Editing a nanobody against a bacterial BRCT domain

The target was a bacterial BRCT domain-containing protein: MNPELSSQGSSIKRIGNPAGKLLGEVIVFTGALNLTRNEAANLAADLGCSVDQNVTKKTTILVVGSQDSHKLAGNEKSSKHRKAEQLIASGQNIKIIYEHDFQELVSTL

The starting nanobody, numbered sequentially along its chain, was: QVQLVESGGGLVRPGGSLRLSCAASGSISSMNVLGWYRQAPGKQRELVARINREGRTYYADSVKGRFTISRDNAKNAVYLQMNSLKPEDTAVYYCNAFDIRSLGYDYWGQGTQVTVSS

All structures and binding outcomes here came from computation, not measurement.

The first trial put tyrosine in place of both Asn52 and Arg53 in the binder's CDR2, and isoleucine in place of Leu103 in CDR3. With these edits, the binder was predicted to bind less avidly, so the starting design remained the baseline. Asn52 had hydrogen-bonded to the backbone of target Leu23, while the other two residues only grazed the target. Losing that bond may have mattered, but the variant had no reliable pose to inspect.

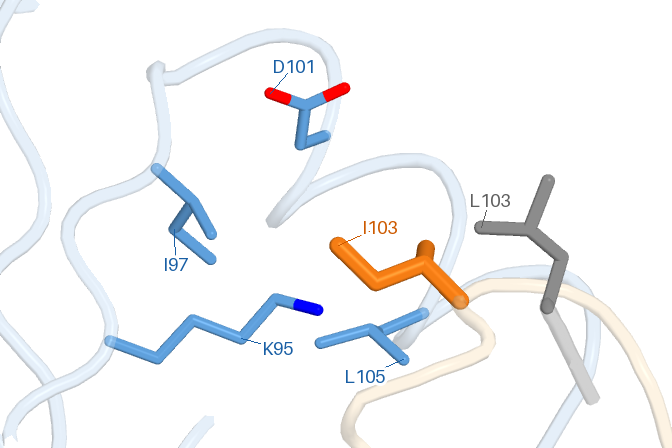
Isoleucine (orange) in place of Leu103 (gray), with target Lys95, Ile97, Asp101 and Leu105 in blue. Each close-up shows one of several predicted models, with close polar atoms joined by dashes; the text goes by what most predictions agree on, which may be fewer bonds.

The second trial put leucine in place of Val33 in CDR1 and serine in place of Asp106 in CDR3. As a result, predicted affinity fell, and the baseline stood. No dependable pose emerged. Val33 had made only faint contact, but Asp106 had formed a salt bridge with target Lys21, which neutral serine could not supply.

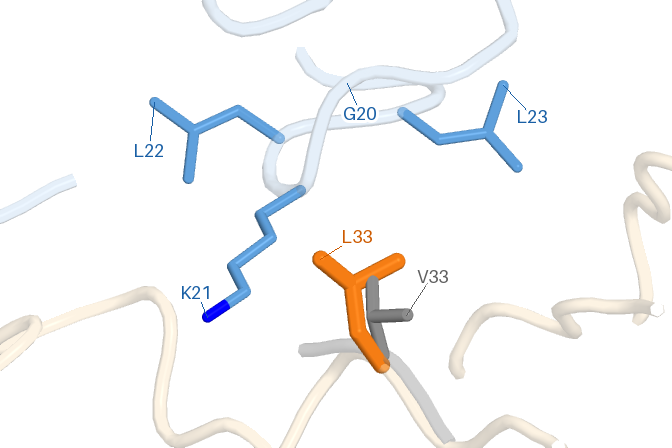
Leucine in place of Val33, overlaid on the baseline pose beside target Gly20 through Leu23.

The third trial put isoleucine in place of Arg56 and serine in place of Arg101. Modelling suggested better binding, and this became the baseline. Arg56 had rested against target Leu23, whereas isoleucine just brushed Gly24. Arg101 had lain against the target's Lys95, and serine hydrogen-bonded to it, plausibly relieving an awkward pairing of positive charges. The binder's Arg50 also gained a bond to the backbone of target Gly20.

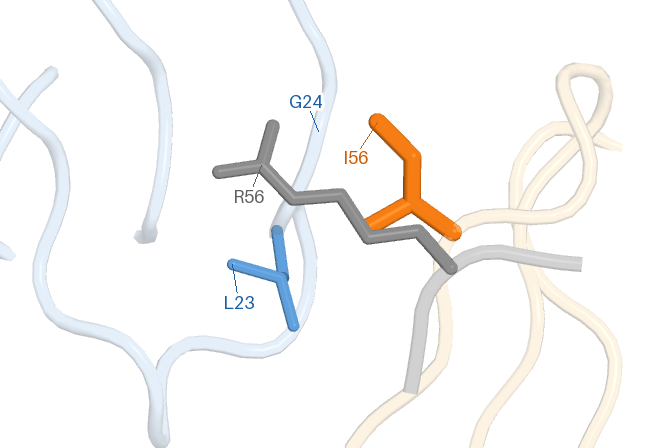
Isoleucine in place of Arg56, near target Leu23 and Gly24.

The fourth trial put phenylalanine in place of Tyr58 and glycine in place of Ser101. Predicted engagement of the target persisted about unchanged, and neither edit was kept. The ring at 58 still touched target Ala19 but left Pro18, and glycine gave up the bond to target Lys95. New packing by binder Val33, Phe98 and Ile100 may have compensated.

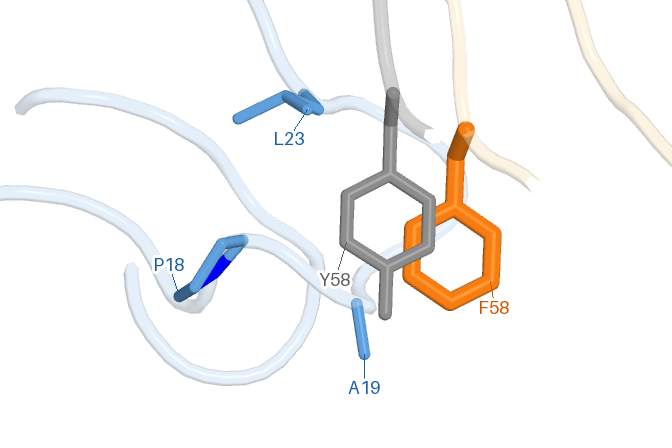
Phenylalanine in place of Tyr58, near target Pro18, Ala19 and Leu23.

The fifth trial put serine in place of Arg50 and aspartate in place of Asn52. With this pair, the binder was expected to bind far less avidly, and both were dropped. Arg50 had bonded to the target backbone at Ala19 and Gly20 and leaned on Lys21, while Asn52 bonded to Leu23. Serine was probably too short to stand in for arginine, though no trustworthy pose was available to show it.

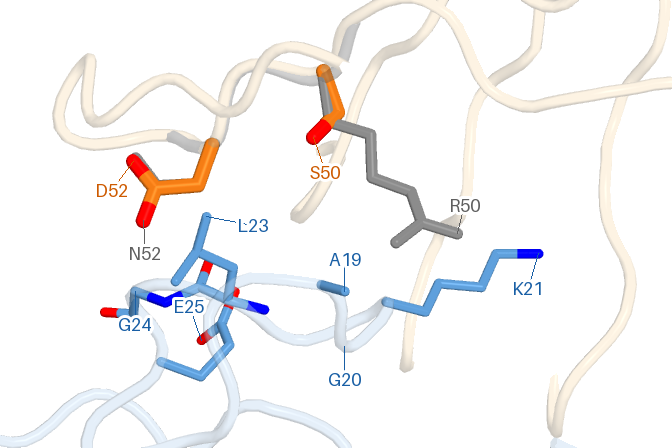
Serine in place of Arg50 and aspartate in place of Asn52, overlaid on the baseline pose near target Ala19, Gly20, Lys21 and Leu23.

The sixth trial put tyrosine in place of Arg50, serine in place of Phe98 and valine in place of Asp106. Computed affinity dropped sharply, and the baseline stayed. All three original residues had touched target Lys21, and Phe98 had also covered Leu22 and Leu109. Removing backbone bonds, an aromatic ring and a salt bridge together left no credible pose and no way to divide the blame.

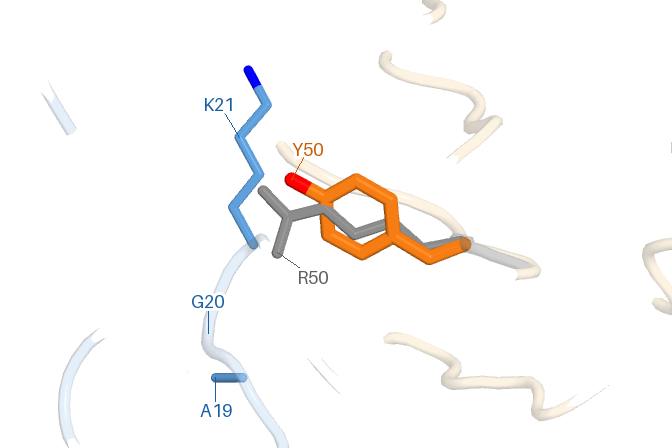
Tyrosine in place of Arg50, overlaid on the baseline pose near target Ala19, Gly20 and Lys21.

The seventh trial put serine in place of both Val33 and Asp99, and glutamate in place of Ser101. Modelling pointed to far better binding, making this the baseline. The salt bridge to target Lys95 passed from Asp99 to Glu101, which also packed along the lysine, while Ser99 made no lasting contact. Ser33 settled against target Lys21, and framework Leu47 reached target Ala19. The longer acid may have met Lys95 more comfortably, but its contribution was not isolated.

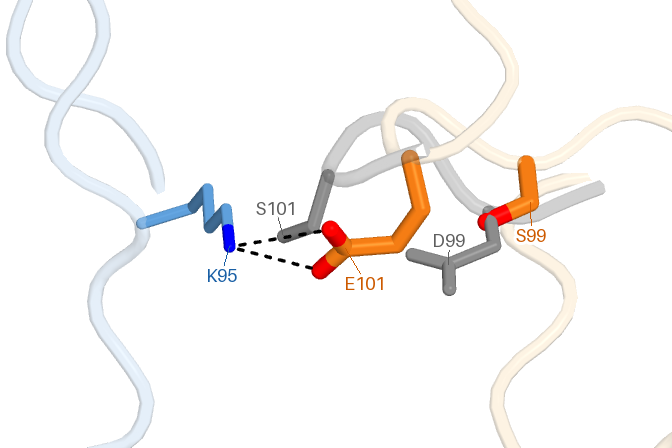
Glutamate in place of Ser101 and serine in place of Asp99, with target Lys95.

The eighth trial put methionine in place of Leu34 and serine in place of Asn52. Engagement was predicted to intensify, and both edits joined the baseline. Neither residue at 34 steadily touched the target. Ser52 packed against target Leu23 instead of bonding to its backbone, so that bond was dispensable here. Ser33 now bonded to the backbone of target Lys21, and Arg50 reached Leu23, perhaps because the smaller serine let the surfaces settle together.

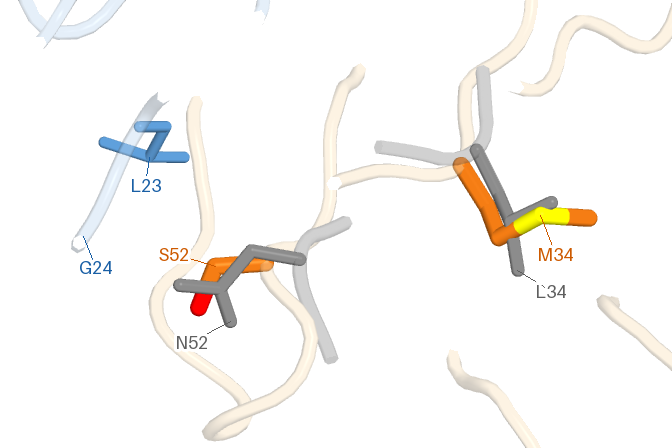
Serine in place of Asn52 and methionine in place of Leu34, with target Leu23 and Gly24.

The ninth trial put glutamate in place of Phe98 and glutamine in place of Asp106. With these, the modelled binder bound far less avidly, and it was set aside. Phe98 had covered target Lys21, Leu22 and Leu105. Glutamate kept only Leu22 of these and sat near target Glu25, a likely repulsion. Gln106 touched Lys21 without a salt bridge, and the pose shifted.

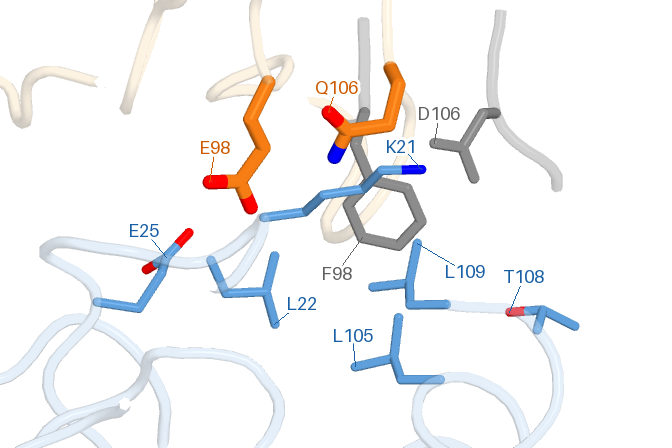
Glutamate in place of Phe98 and glutamine in place of Asp106, near target Lys21, Leu22, Glu25 and Leu105.

The tenth trial put proline in place of Glu101, asparagine in place of Gly104 and tyrosine in place of Asp106. Much predicted affinity was lost as a result, and the baseline held. Pro101 let go of target Lys95, and Tyr106 merely packed against target Lys21, so both salt bridges vanished. Position 104 stayed peripheral, but Arg50 lost its backbone bonds, a probable further cost.

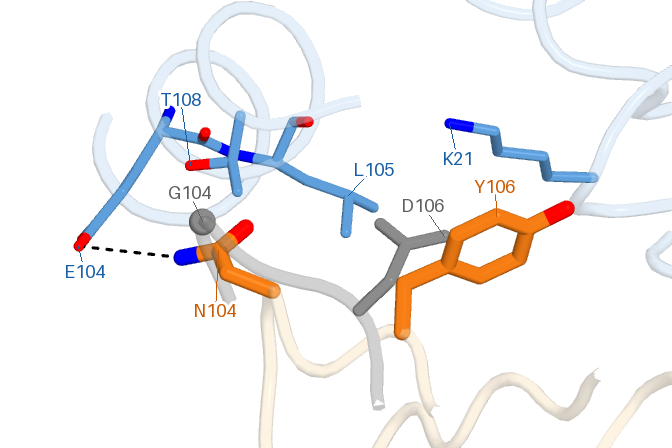
Asparagine in place of Gly104 and tyrosine in place of Asp106, near target Lys21, Glu104, Leu105 and Thr108.

The eleventh trial put asparagine in place of Ser33, valine in place of Ser52 and methionine in place of Glu101. The calculation suggested far poorer binding, and nothing was kept. Asn33 preserved the backbone bond to target Lys21, and Val52 touched target Gly24 as well as Leu23. However, Met101 met target Lys95 without a charge, and binder Arg53 lost its salt bridge to target Glu25. Those losses may have outweighed the added packing.

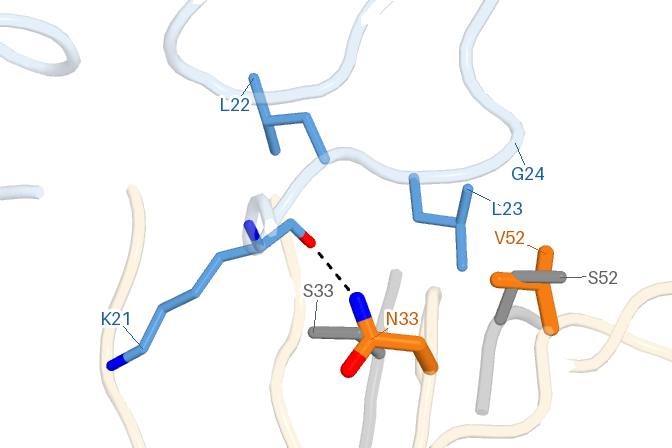
Valine in place of Ser52 and asparagine in place of Ser33, beside target Lys21 through Gly24.

The twelfth trial put valine in place of Ile100 and glutamate in place of Asp106. Expected engagement was essentially unchanged, as was the baseline. Valine kept target Leu105 and traded Ile61 for Leu22, while glutamate retained the salt bridge to target Lys21. Both edits conserved their chemistry, which likely explained the tolerance.

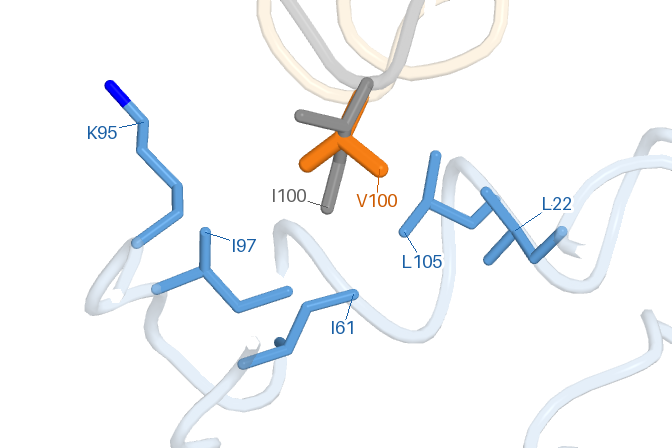
Valine in place of Ile100, near target Leu22, Ile61 and Leu105.

The thirteenth trial put glutamine in place of Ser33, valine in place of Ile56 and phenylalanine in place of Tyr58. With them, the binder was predicted to bind much less avidly, and none went forward. Val56 and Phe58 kept their predecessors' contacts. Gln33 bonded to the target backbone at Leu23 instead of Lys21, and binder Asn32, Leu47 and Arg50 each lost packing. The longer side chain at 33 may have disturbed the fit.

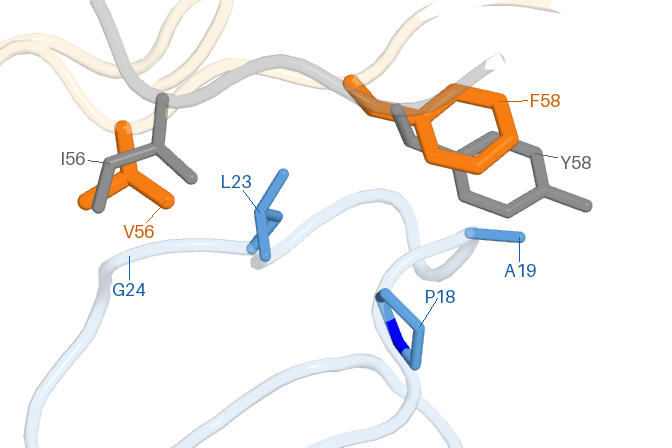
Phenylalanine in place of Tyr58 and valine in place of Ile56, near target Pro18, Ala19, Leu23 and Gly24.

The fourteenth trial put valine in place of Ser52, arginine in place of Phe98 and phenylalanine in place of Gly104. Predicted affinity fell steeply, leaving the baseline intact. The variant could not be placed with confidence. Arginine would have brought positive charge to the target's Lys21 and nearby leucines, a plausible mismatch, though added bulk at 52 or 104 could also have hurt.

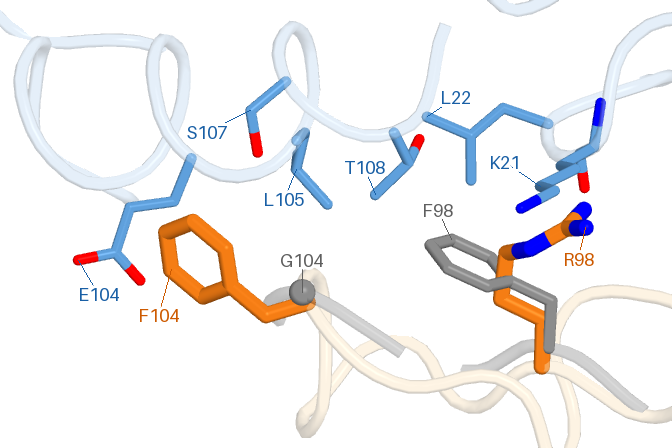
Arginine in place of Phe98 and phenylalanine in place of Gly104, overlaid on the baseline pose near target Lys21, Leu22, Leu105 and Thr108.

The fifteenth trial put alanine in place of Ser33 and asparagine in place of Tyr58. Modelling indicated far poorer binding, so both were discarded. Alanine, lacking a hydroxyl, lost the bond to target Lys21. Asn58 bonded to the backbone of target Pro18 but no longer covered Ala19. Binder Arg50 and Ser52 also slipped off target Leu23, suggesting a wider loosening.

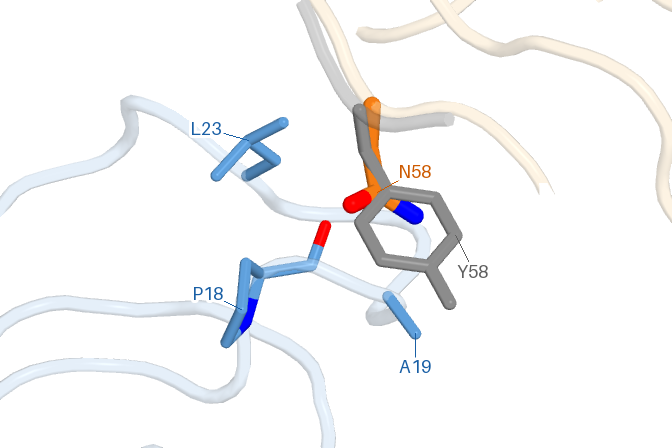
Asparagine in place of Tyr58, near target Pro18, Ala19 and Leu23.

The sixteenth trial put threonine in place of Ser33 and asparagine in place of Glu101. Computed engagement stayed about level, and the baseline was retained. Threonine kept the backbone bond to target Lys21 and added packing there and on Leu23. Asn101 replaced the salt bridge to target Lys95 with a hydrogen bond. Either a neutral polar partner sufficed, or threonine offset the loss.

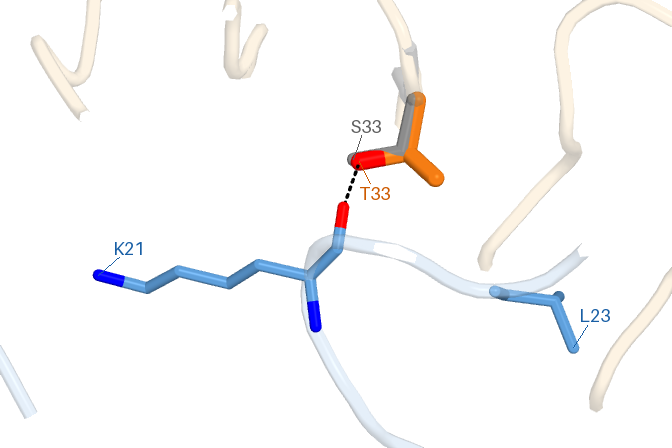
Threonine in place of Ser33, beside target Lys21 and Leu23.

The seventeenth trial put aspartate in place of Asn32 and arginine in place of Ser33. With this pair, the binder was expected to bind far less avidly, and it was not adopted. Asn32 had hydrogen-bonded to target Glu25, whereas aspartate faced it with like charge, despite bridging to target Lys95. Arg33 bonded extensively to the target backbone and paired with Glu25. Yet binder Arg50 lost its bond to target Ala19, and Arg53 ended up near Lys95. Repulsion and displaced contacts apparently outweighed the new bonds.

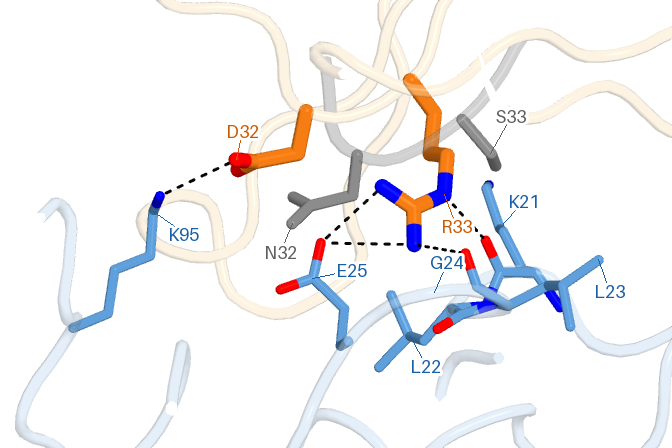
Arginine in place of Ser33 and aspartate in place of Asn32, near target Lys21 through Glu25 and Lys95.

The best design was the eighth trial's, carrying Ser33, Met34, Ser52, Ile56, Ser99 and Glu101. It had a confidently modelled interface and was predicted to bind far better than the start. Its sequence was: QVQLVESGGGLVRPGGSLRLSCAASGSISSMNSMGWYRQAPGKQRELVARISREGITYYADSVKGRFTISRDNAKNAVYLQMNSLKPEDTAVYYCNAFSIESLGYDYWGQGTQVTVSS

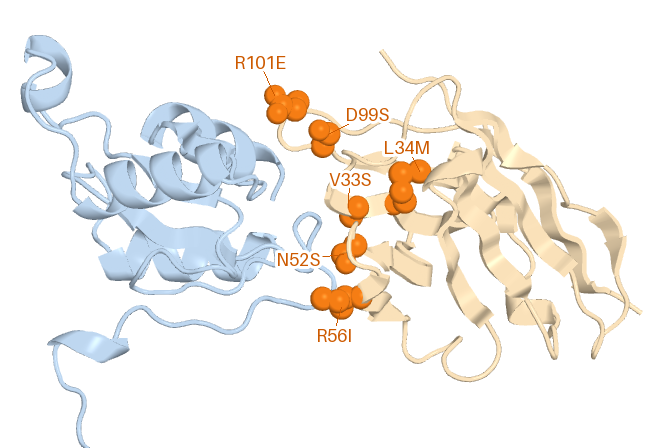
The final complex, with the target pale blue, the binder pale orange and the changed side chains as orange spheres.

The predictions favored a binder that fitted closely along the target's loop from Pro18 to Glu25. On the binder, that meant Arg50 and a small hydroxyl side chain at 33 for backbone bonds, an aromatic ring at 58 over the start of the loop, and Ser52 and Ile56 against target Leu23. Asn32 and Arg53 served target Glu25. In CDR3, they favored Phe98 and a branched hydrophobic residue at 100 for the target patch around Leu22, Ile61 and Leu105, an acid at 106 for target Lys21, and glutamate or possibly a neutral hydrogen-bonding residue at 101 for target Lys95.

Since edits always came in groups, these preferences remained inferences. The predictions argued against replacing Arg50 or Phe98, removing the charge at 106, placing long side chains at 33, and bringing like charges near the target's Glu25 or Lys95.